# Designing a minibinder against a Streptomyces DUF952 domain-containing protein

Target sequence: MIFHVVPLDDWLLAPDRPYSPRVLAEDGFIPCTADEQHALAVADTRFRAAVGPVMALMIDEQRLDARVRWEPAPLIYGRVNRSAVAGMLEVRRDAEGRALALALWS

Starting binder sequence: HHHHHHNKKKKKEKRKKERKKQKKRLLPLLTAQLIFFLKNEGGEDGEDQLKELIFVSKVILRYMKQD

Backbone model:
């Protein structure tokens, strides 16, 4: 299981197509984390100023069409087929945008 | 001497405006997610898609109730 932090509005774009964030077009890969603690840290730094809900996607590497390379963190070299997303976590944030916890869907 | 209070108020007003704009953006996206789910209900991933829709809806509704 690898984790990808994404603003919810970016995830909801084009639900009929594979997930293709701007970072994929810009950098050639989708950055992920190996665990929840690192995902929370990414949310707390890179997404501190994000407006709107921030999510962590739980991605099953065995379901991905795209190749994953570990360098040393997992990087997805392609779009994410939506069937590869095994779960989703909400990043619980304070008024300043500090990432406090990841909350499982109920 | 009072720069901190003025800057805090201005920053707070800017965040409030940005959140209002985001609320207007999120509603059409949730609607599109629902429509997509209804057109594809009964597919192989239907149970997982329903769980996601319910969770995403709860997150968005909670966000809508914030100032």
């Amino acid at each position: 299981m690898i984790f990808h932090v994404v603003p919810l509005d970016d995830w909801l774009l084009a639900p009929d197509r594979p997930y293709s964030p701007r970072v994929l077009a810009e950098d050639g890969f989708i950055p992920c984390t190996a665990d929840e603690q690192h995902a929370l840290a990414v949310a707390d730094t890179r997404f501190r100023a994000a407006v709107g809900p921030v999510m962590a996607l739980m991605i099953d590497e065995q379901r991905l069409d795209a190749r994953v390379r570990w360098e040393p963190a997992p990087l997805i070299y392609g779009r994410v087929n939506r069937s590869a997303v095994a779960g989703m976590l909400e990043v619980r944030r304070d008024a300043e945008g500090r990432a406090l916890a990841l909350a499982l869907w109920s | 001497h009072h720069h901190h209070h003025h800057n805090k108020k201005k920053k707070k007003e800017k965040r409030k405006k940005e959140r209002k704009k985001q609320k207007k953006r999120l509603l059409p996206l949730l609607t599109a997610q629902l429509i997509f789910f209804l057109k594809n209900e009964g597919g192989e991933d239907g149970e997982d898609q329903l769980k996601e829709l319910i969770f995403v809806s709860k997150v968005i509704l909670r966000y809508m109730k914030q100032d």

All structures and binding outcomes here are computed, and none has been tested by experiment.

## Round 1: E18I + Q22Y

The starting design is the first incumbent. On its first helix, E18 lies against target V51, while Q22 hydrogen-bonds to target D9 and touches V51 and G52.

The pair is predicted to weaken binding greatly. I18 keeps its contact, and Y22 trades the hydrogen bond for packing that reaches target P53, which binder L26 no longer touches. The ring may crowd this patch, though either change could be responsible.

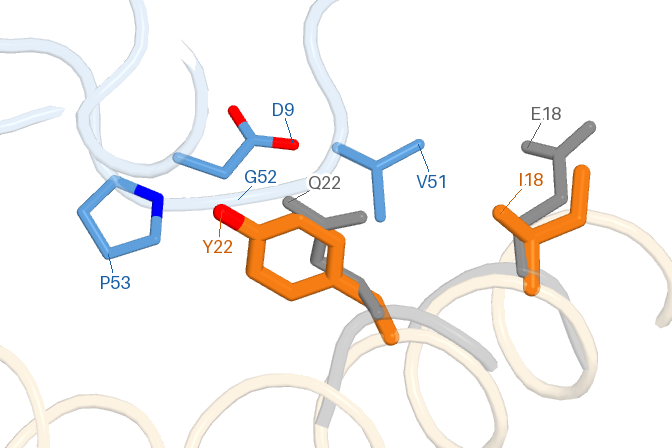
Q22Y and E18I near target D9, V51, G52 and P53, with old side chains gray, new ones orange and target residues blue. These views use one predicted model apiece and draw its polar contacts as dashes; some don't hold up in repeat predictions, and the text doesn't count them.

## Round 2: Q22R + L29F

Binder Q22 hydrogen-bonds to target D9, and L29, two turns along, rests on target D9 and L12.

Predicted binding falls sharply. R22 forms a salt bridge with D9 and F29 keeps the leucine's partners, but binder L26 and Q33 lose touch with D9 and L12, respectively. Two larger side chains may fit poorly here despite the favorable charge.

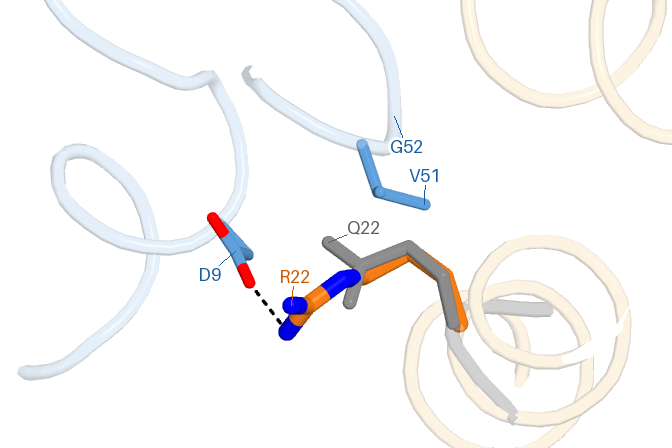
Q22R beside target D9, V51 and G52.

## Round 3: R19A

R19, on the binder's first helix, only grazes target V51.

Predicted binding is essentially unchanged, and the incumbent stays. Alanine grazes V51 too, suggesting that the long, charged side chain contributes little.

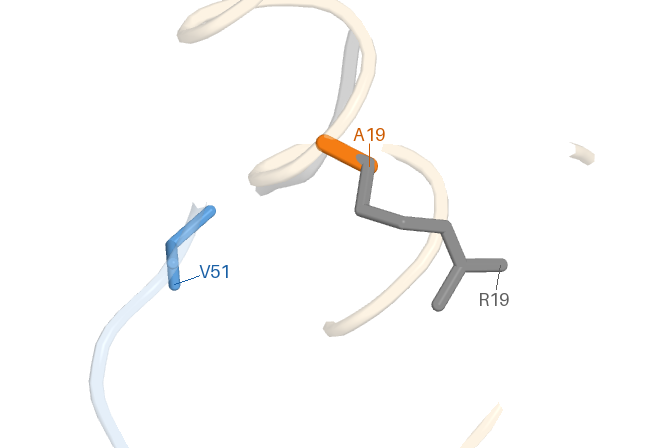
R19A near target V51.

## Round 4: L29Y + I60Y

Binder L29 contacts target D9 and L12, while I60, on the second helix, meets target L8.

Together the changes are predicted to weaken binding severely. The variant cannot be placed reliably on the target, so its contacts are unknown. One or both tyrosines may be too bulky for this stretch of target helix.

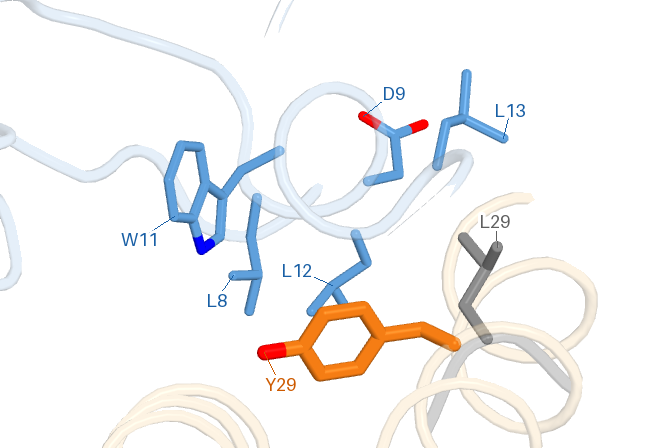
L29Y, with the variant overlaid on the incumbent's pose, near target L8, D9, W11, L12 and L13.

## Round 5: D45V + V59L

Binder D45, in the loop between the helices, brushes target S83. V59, on the second helix, sits against target P53, M55 and E90.

The result is a large predicted weakening. V45 finds no consistent partner, and L59 gains target L8 but loses M55. Binder F55 also loses target L104. The longer leucine may unsettle the packing, although the loop change could matter too.

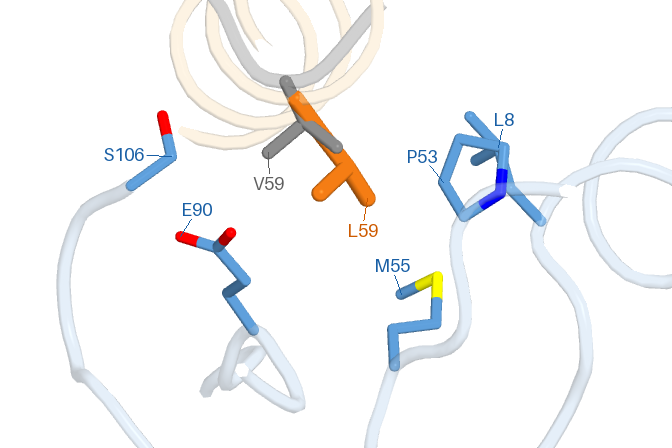
V59L among target L8, P53, M55, E90 and S106.

## Round 6: Q22L + R62K

Binder Q22 hydrogen-bonds to target D9, and R62, on the second helix, forms a salt bridge with target E90.

Predicted binding holds about level, leaving the incumbent in place. L22 lies against D9 and V51, and K62 keeps the bridge. Binder R15 gains hydrogen bonds to the backbone of target A49 and A50 but approaches the like-charged target R93. The glutamine's hydrogen bond appears dispensable.

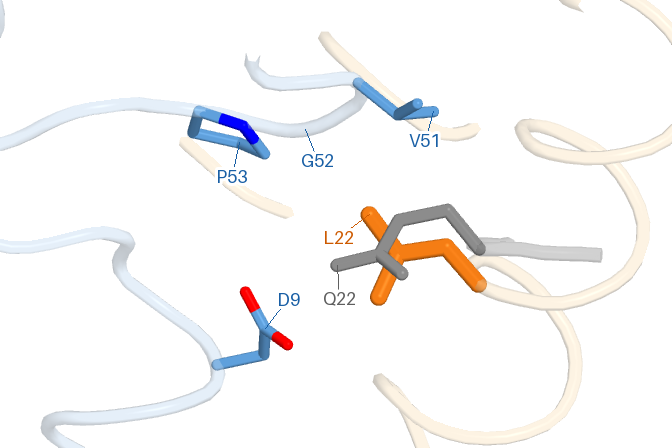
Q22L beside target D9, V51, G52 and P53.

## Round 7: L29F + F36Y

On the binder's first helix, L29 touches target D9 and L12, and F36 covers target P15 and D16.

These changes are predicted to weaken binding substantially. F29 extends to target L13, while Y36 keeps the same partners. The contacts offer no clear cause, but every pair with an aromatic ring at position 29 has fared badly, hinting at limited room.

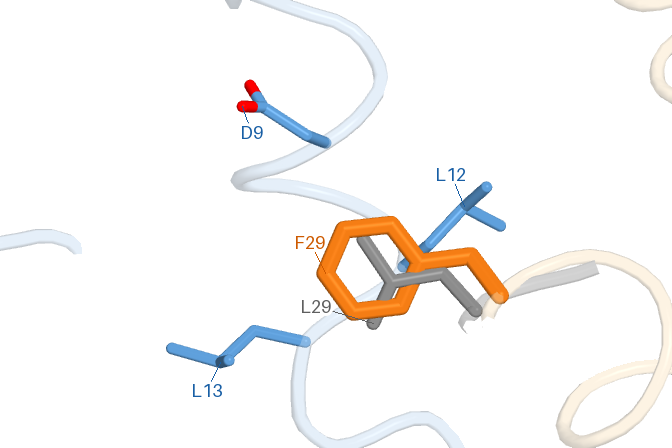
L29F beside target D9, L12 and L13.

## Round 8: R62K

This round isolates the change at binder R62, the salt-bridge partner of target E90.

It makes no appreciable difference to predicted binding and is not kept. Lysine preserves the bridge, so either positive side chain seems to serve.

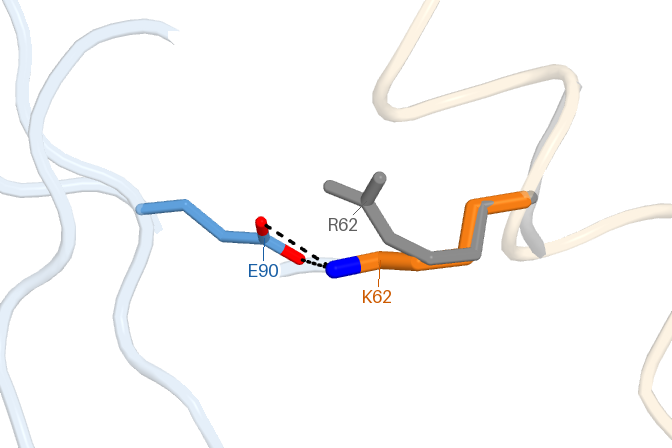
R62K next to target E90.

## Round 9: V56L + R62Y

On the binder's second helix, V56 nestles against target L8 and L12, and R62 pairs with target E90.

Binding is predicted to be far weaker, and no dependable bound arrangement emerges. Tyrosine cannot form the salt bridge, and leucine may overfill the valine's site, but their effects cannot be separated.

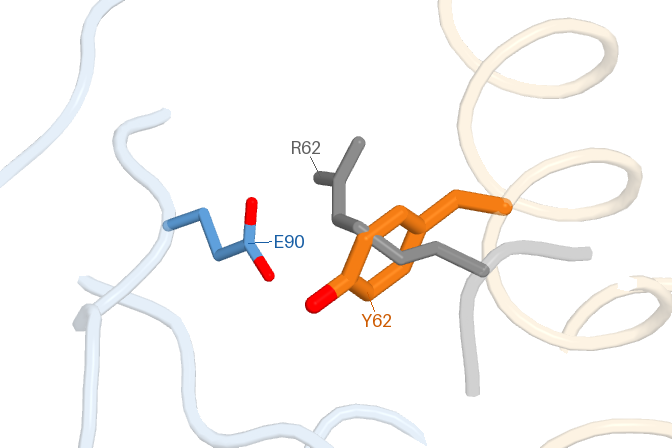
R62Y near target E90, with the variant overlaid on the incumbent's pose.

## Round 10: Y63V

Binder Y63, late in the second helix, lies over target G52 and P53 and hydrogen-bonds to the G52 backbone.

This change alone is predicted to weaken binding drastically, leaving the binder's placement uncertain. Valine has neither the broad ring nor the hydroxyl, so the tyrosine probably anchors the helix to this target loop.

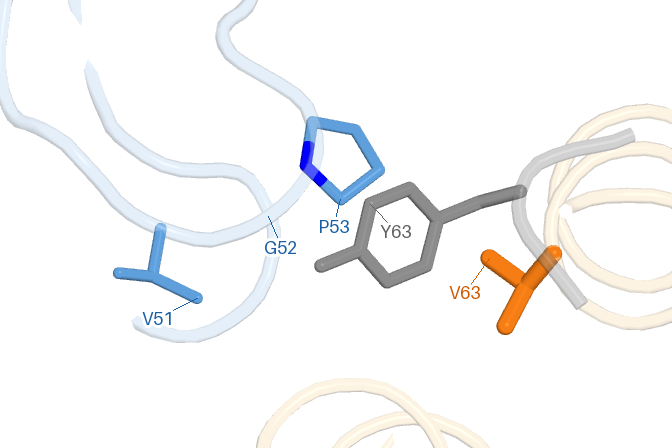
Y63V near target V51, G52 and P53, with the variant overlaid on the incumbent's pose.

## Round 11: R25Y + D45S

Binder R25, on the first helix, leans on target D9 and forms a salt bridge with it. D45 lightly touches target S83.

The pair is predicted to weaken binding. Y25 still touches D9 without the bridge, and S45 has no stable partner. Binder K58 gains a hydrogen bond to the target S106 backbone. Either the new ring or the loss of the loop's aspartate could be the cost.

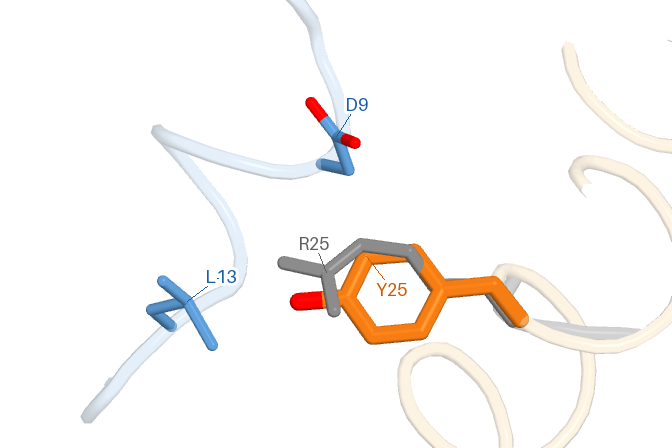
R25Y near target D9 and L13.

## Round 12: F36H + E52N

Binder F36 rests on target P15 and D16. E52, on the second helix, hydrogen-bonds to target W11 and touches W11 and M88.

The pair is predicted to strengthen binding, and the variant becomes the incumbent. H36 keeps the old packing and adds a hydrogen bond to the P15 backbone. N52 leaves W11, bonds to the target V85 backbone and lies against G87 and M88. Binder Q33 also gains a bond to the target L12 backbone. Compact polar side chains may suit this exposed backbone, though neither change can be credited alone.

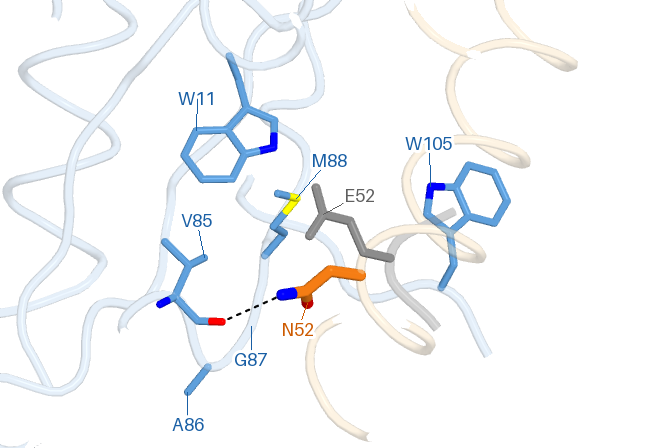
E52N among target W11, V85, A86, G87, M88 and W105.

## Round 13: R25L

In the new incumbent, binder R25 still forms its salt bridge with target D9.

Predicted binding hardly moves, so arginine stays. L25 lies against D9 with no charge pairing. The bridge therefore seems optional, and its loss alone probably does not explain round 11.

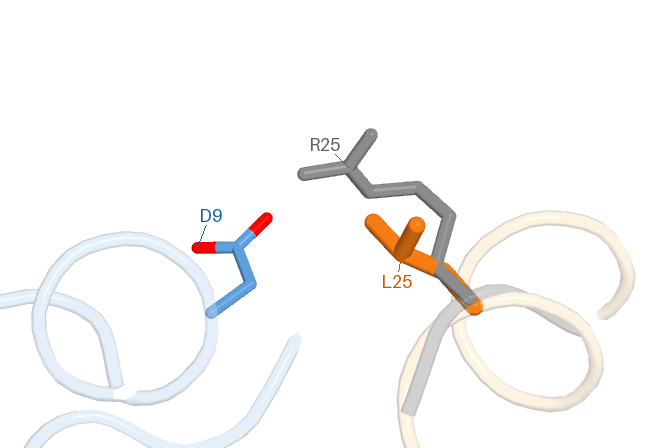
R25L beside target D9.

## Round 14: I60L

Binder I60 makes a hydrophobic contact with target L8.

Replacing it is predicted to weaken binding. L60 scarcely reaches L8, and binder L26 loses target P53. The two side chains are isomers, so shape is the likely cause: isoleucine branches nearer the backbone and seems to fill this site better.

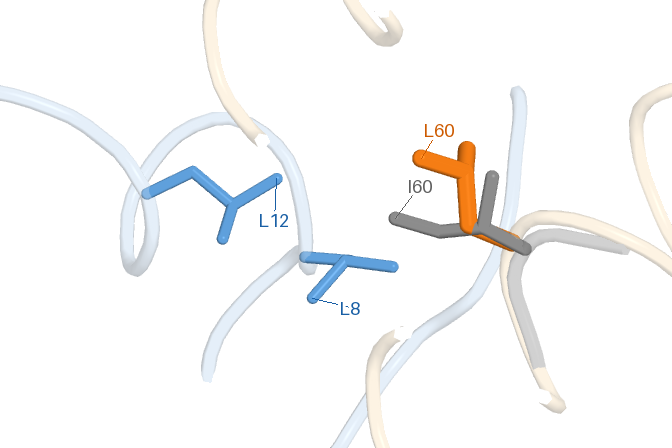
I60L near target L8 and L12.

## Round 15: E18R

Binder E18 lies against target V51 at the edge of the interface.

Reversing its charge leaves predicted binding much the same, and the incumbent stands. R18 touches the same valine, a nonpolar partner that presumably has little preference for either charge.

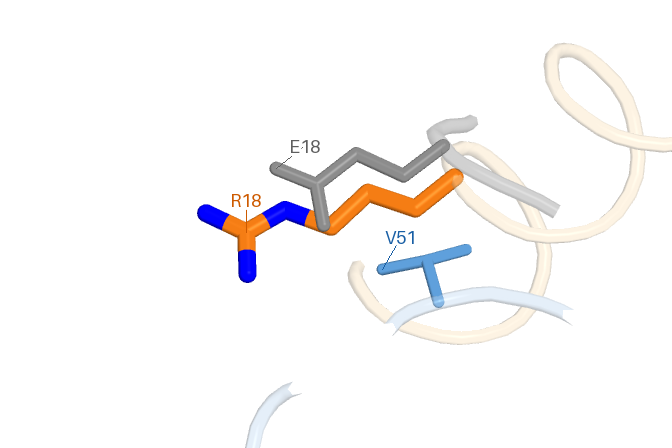
E18R beside target V51.

## Round 16: Q22M

Binder Q22 now touches target D9, V51 and G52, and hydrogen-bonds to D9 and the V51 backbone.

Methionine is predicted to strengthen binding and is carried forward. M22 gives up the hydrogen bonds and lies against D9 and G52, while binder Y63 gains a bond to the V51 backbone. A slender, flexible, nonpolar chain may fit here more easily than branched leucine, bulky tyrosine or charged arginine, though those were tried only in pairs.

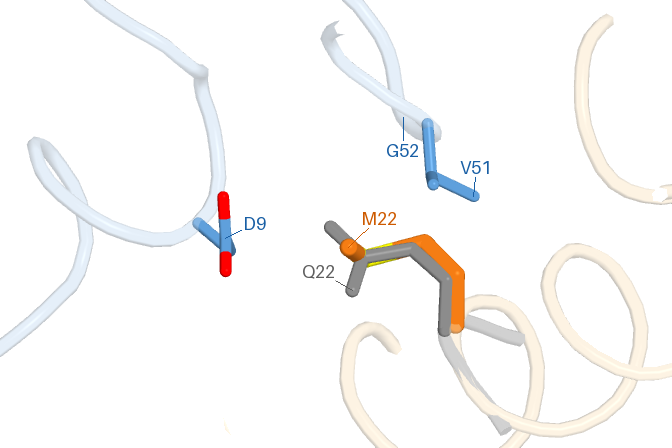
Q22M beside target D9, V51 and G52.

## The resulting design

The best design overall carries Q22M + F36H + E52N. It has a confidently modelled interface and is predicted to bind more strongly than the starting design.

Final binder sequence: HHHHHHNKKKKKEKRKKERKKMKKRLLPLLTAQLIHFLKNEGGEDGEDQLKNLIFVSKVILRYMKQD

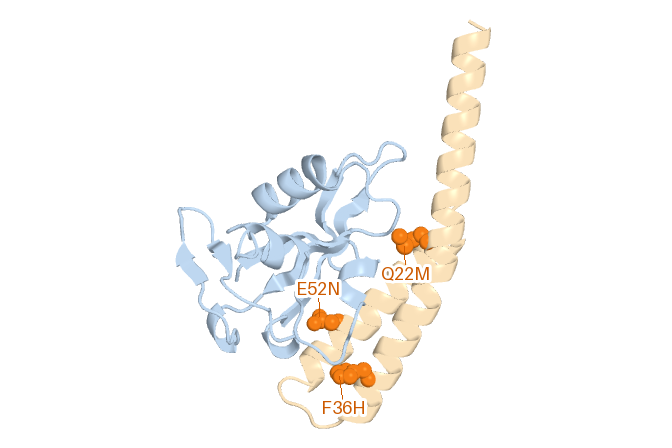
The final complex, with the target pale blue, the binder pale orange and the side chains that differ from the start as orange spheres.

## What this target wants from a binder

The predictions favor closely fitted hydrophobic side chains across target L8, L12, P53 and M55, supplied by binder L26, L29, V56, V59 and I60. Binder F55, never changed, spans target M55, M88, L89, E90, L104 and W105. Single changes give the firmest guidance: tyrosine over valine at binder position 63, isoleucine over leucine at 60, and methionine over glutamine at 22.

Around this core, the predictions favor histidine at 36 together with asparagine at 52, and accept arginine or lysine at 62, opposite target E90. Binder positions 18, 19 and 25 tolerate the single changes tried. In the final model, binder D45 and D48 form salt bridges with target R63, a reason to keep those acids, although D45 was replaced only in pairs.

The predictions argue against added bulk. Aromatic rings at binder positions 22, 25, 29, 60 or 62, and leucine at 56 or 59, appear only in variants expected to bind more weakly. Each came with a second change, so these are cautions rather than firm rules.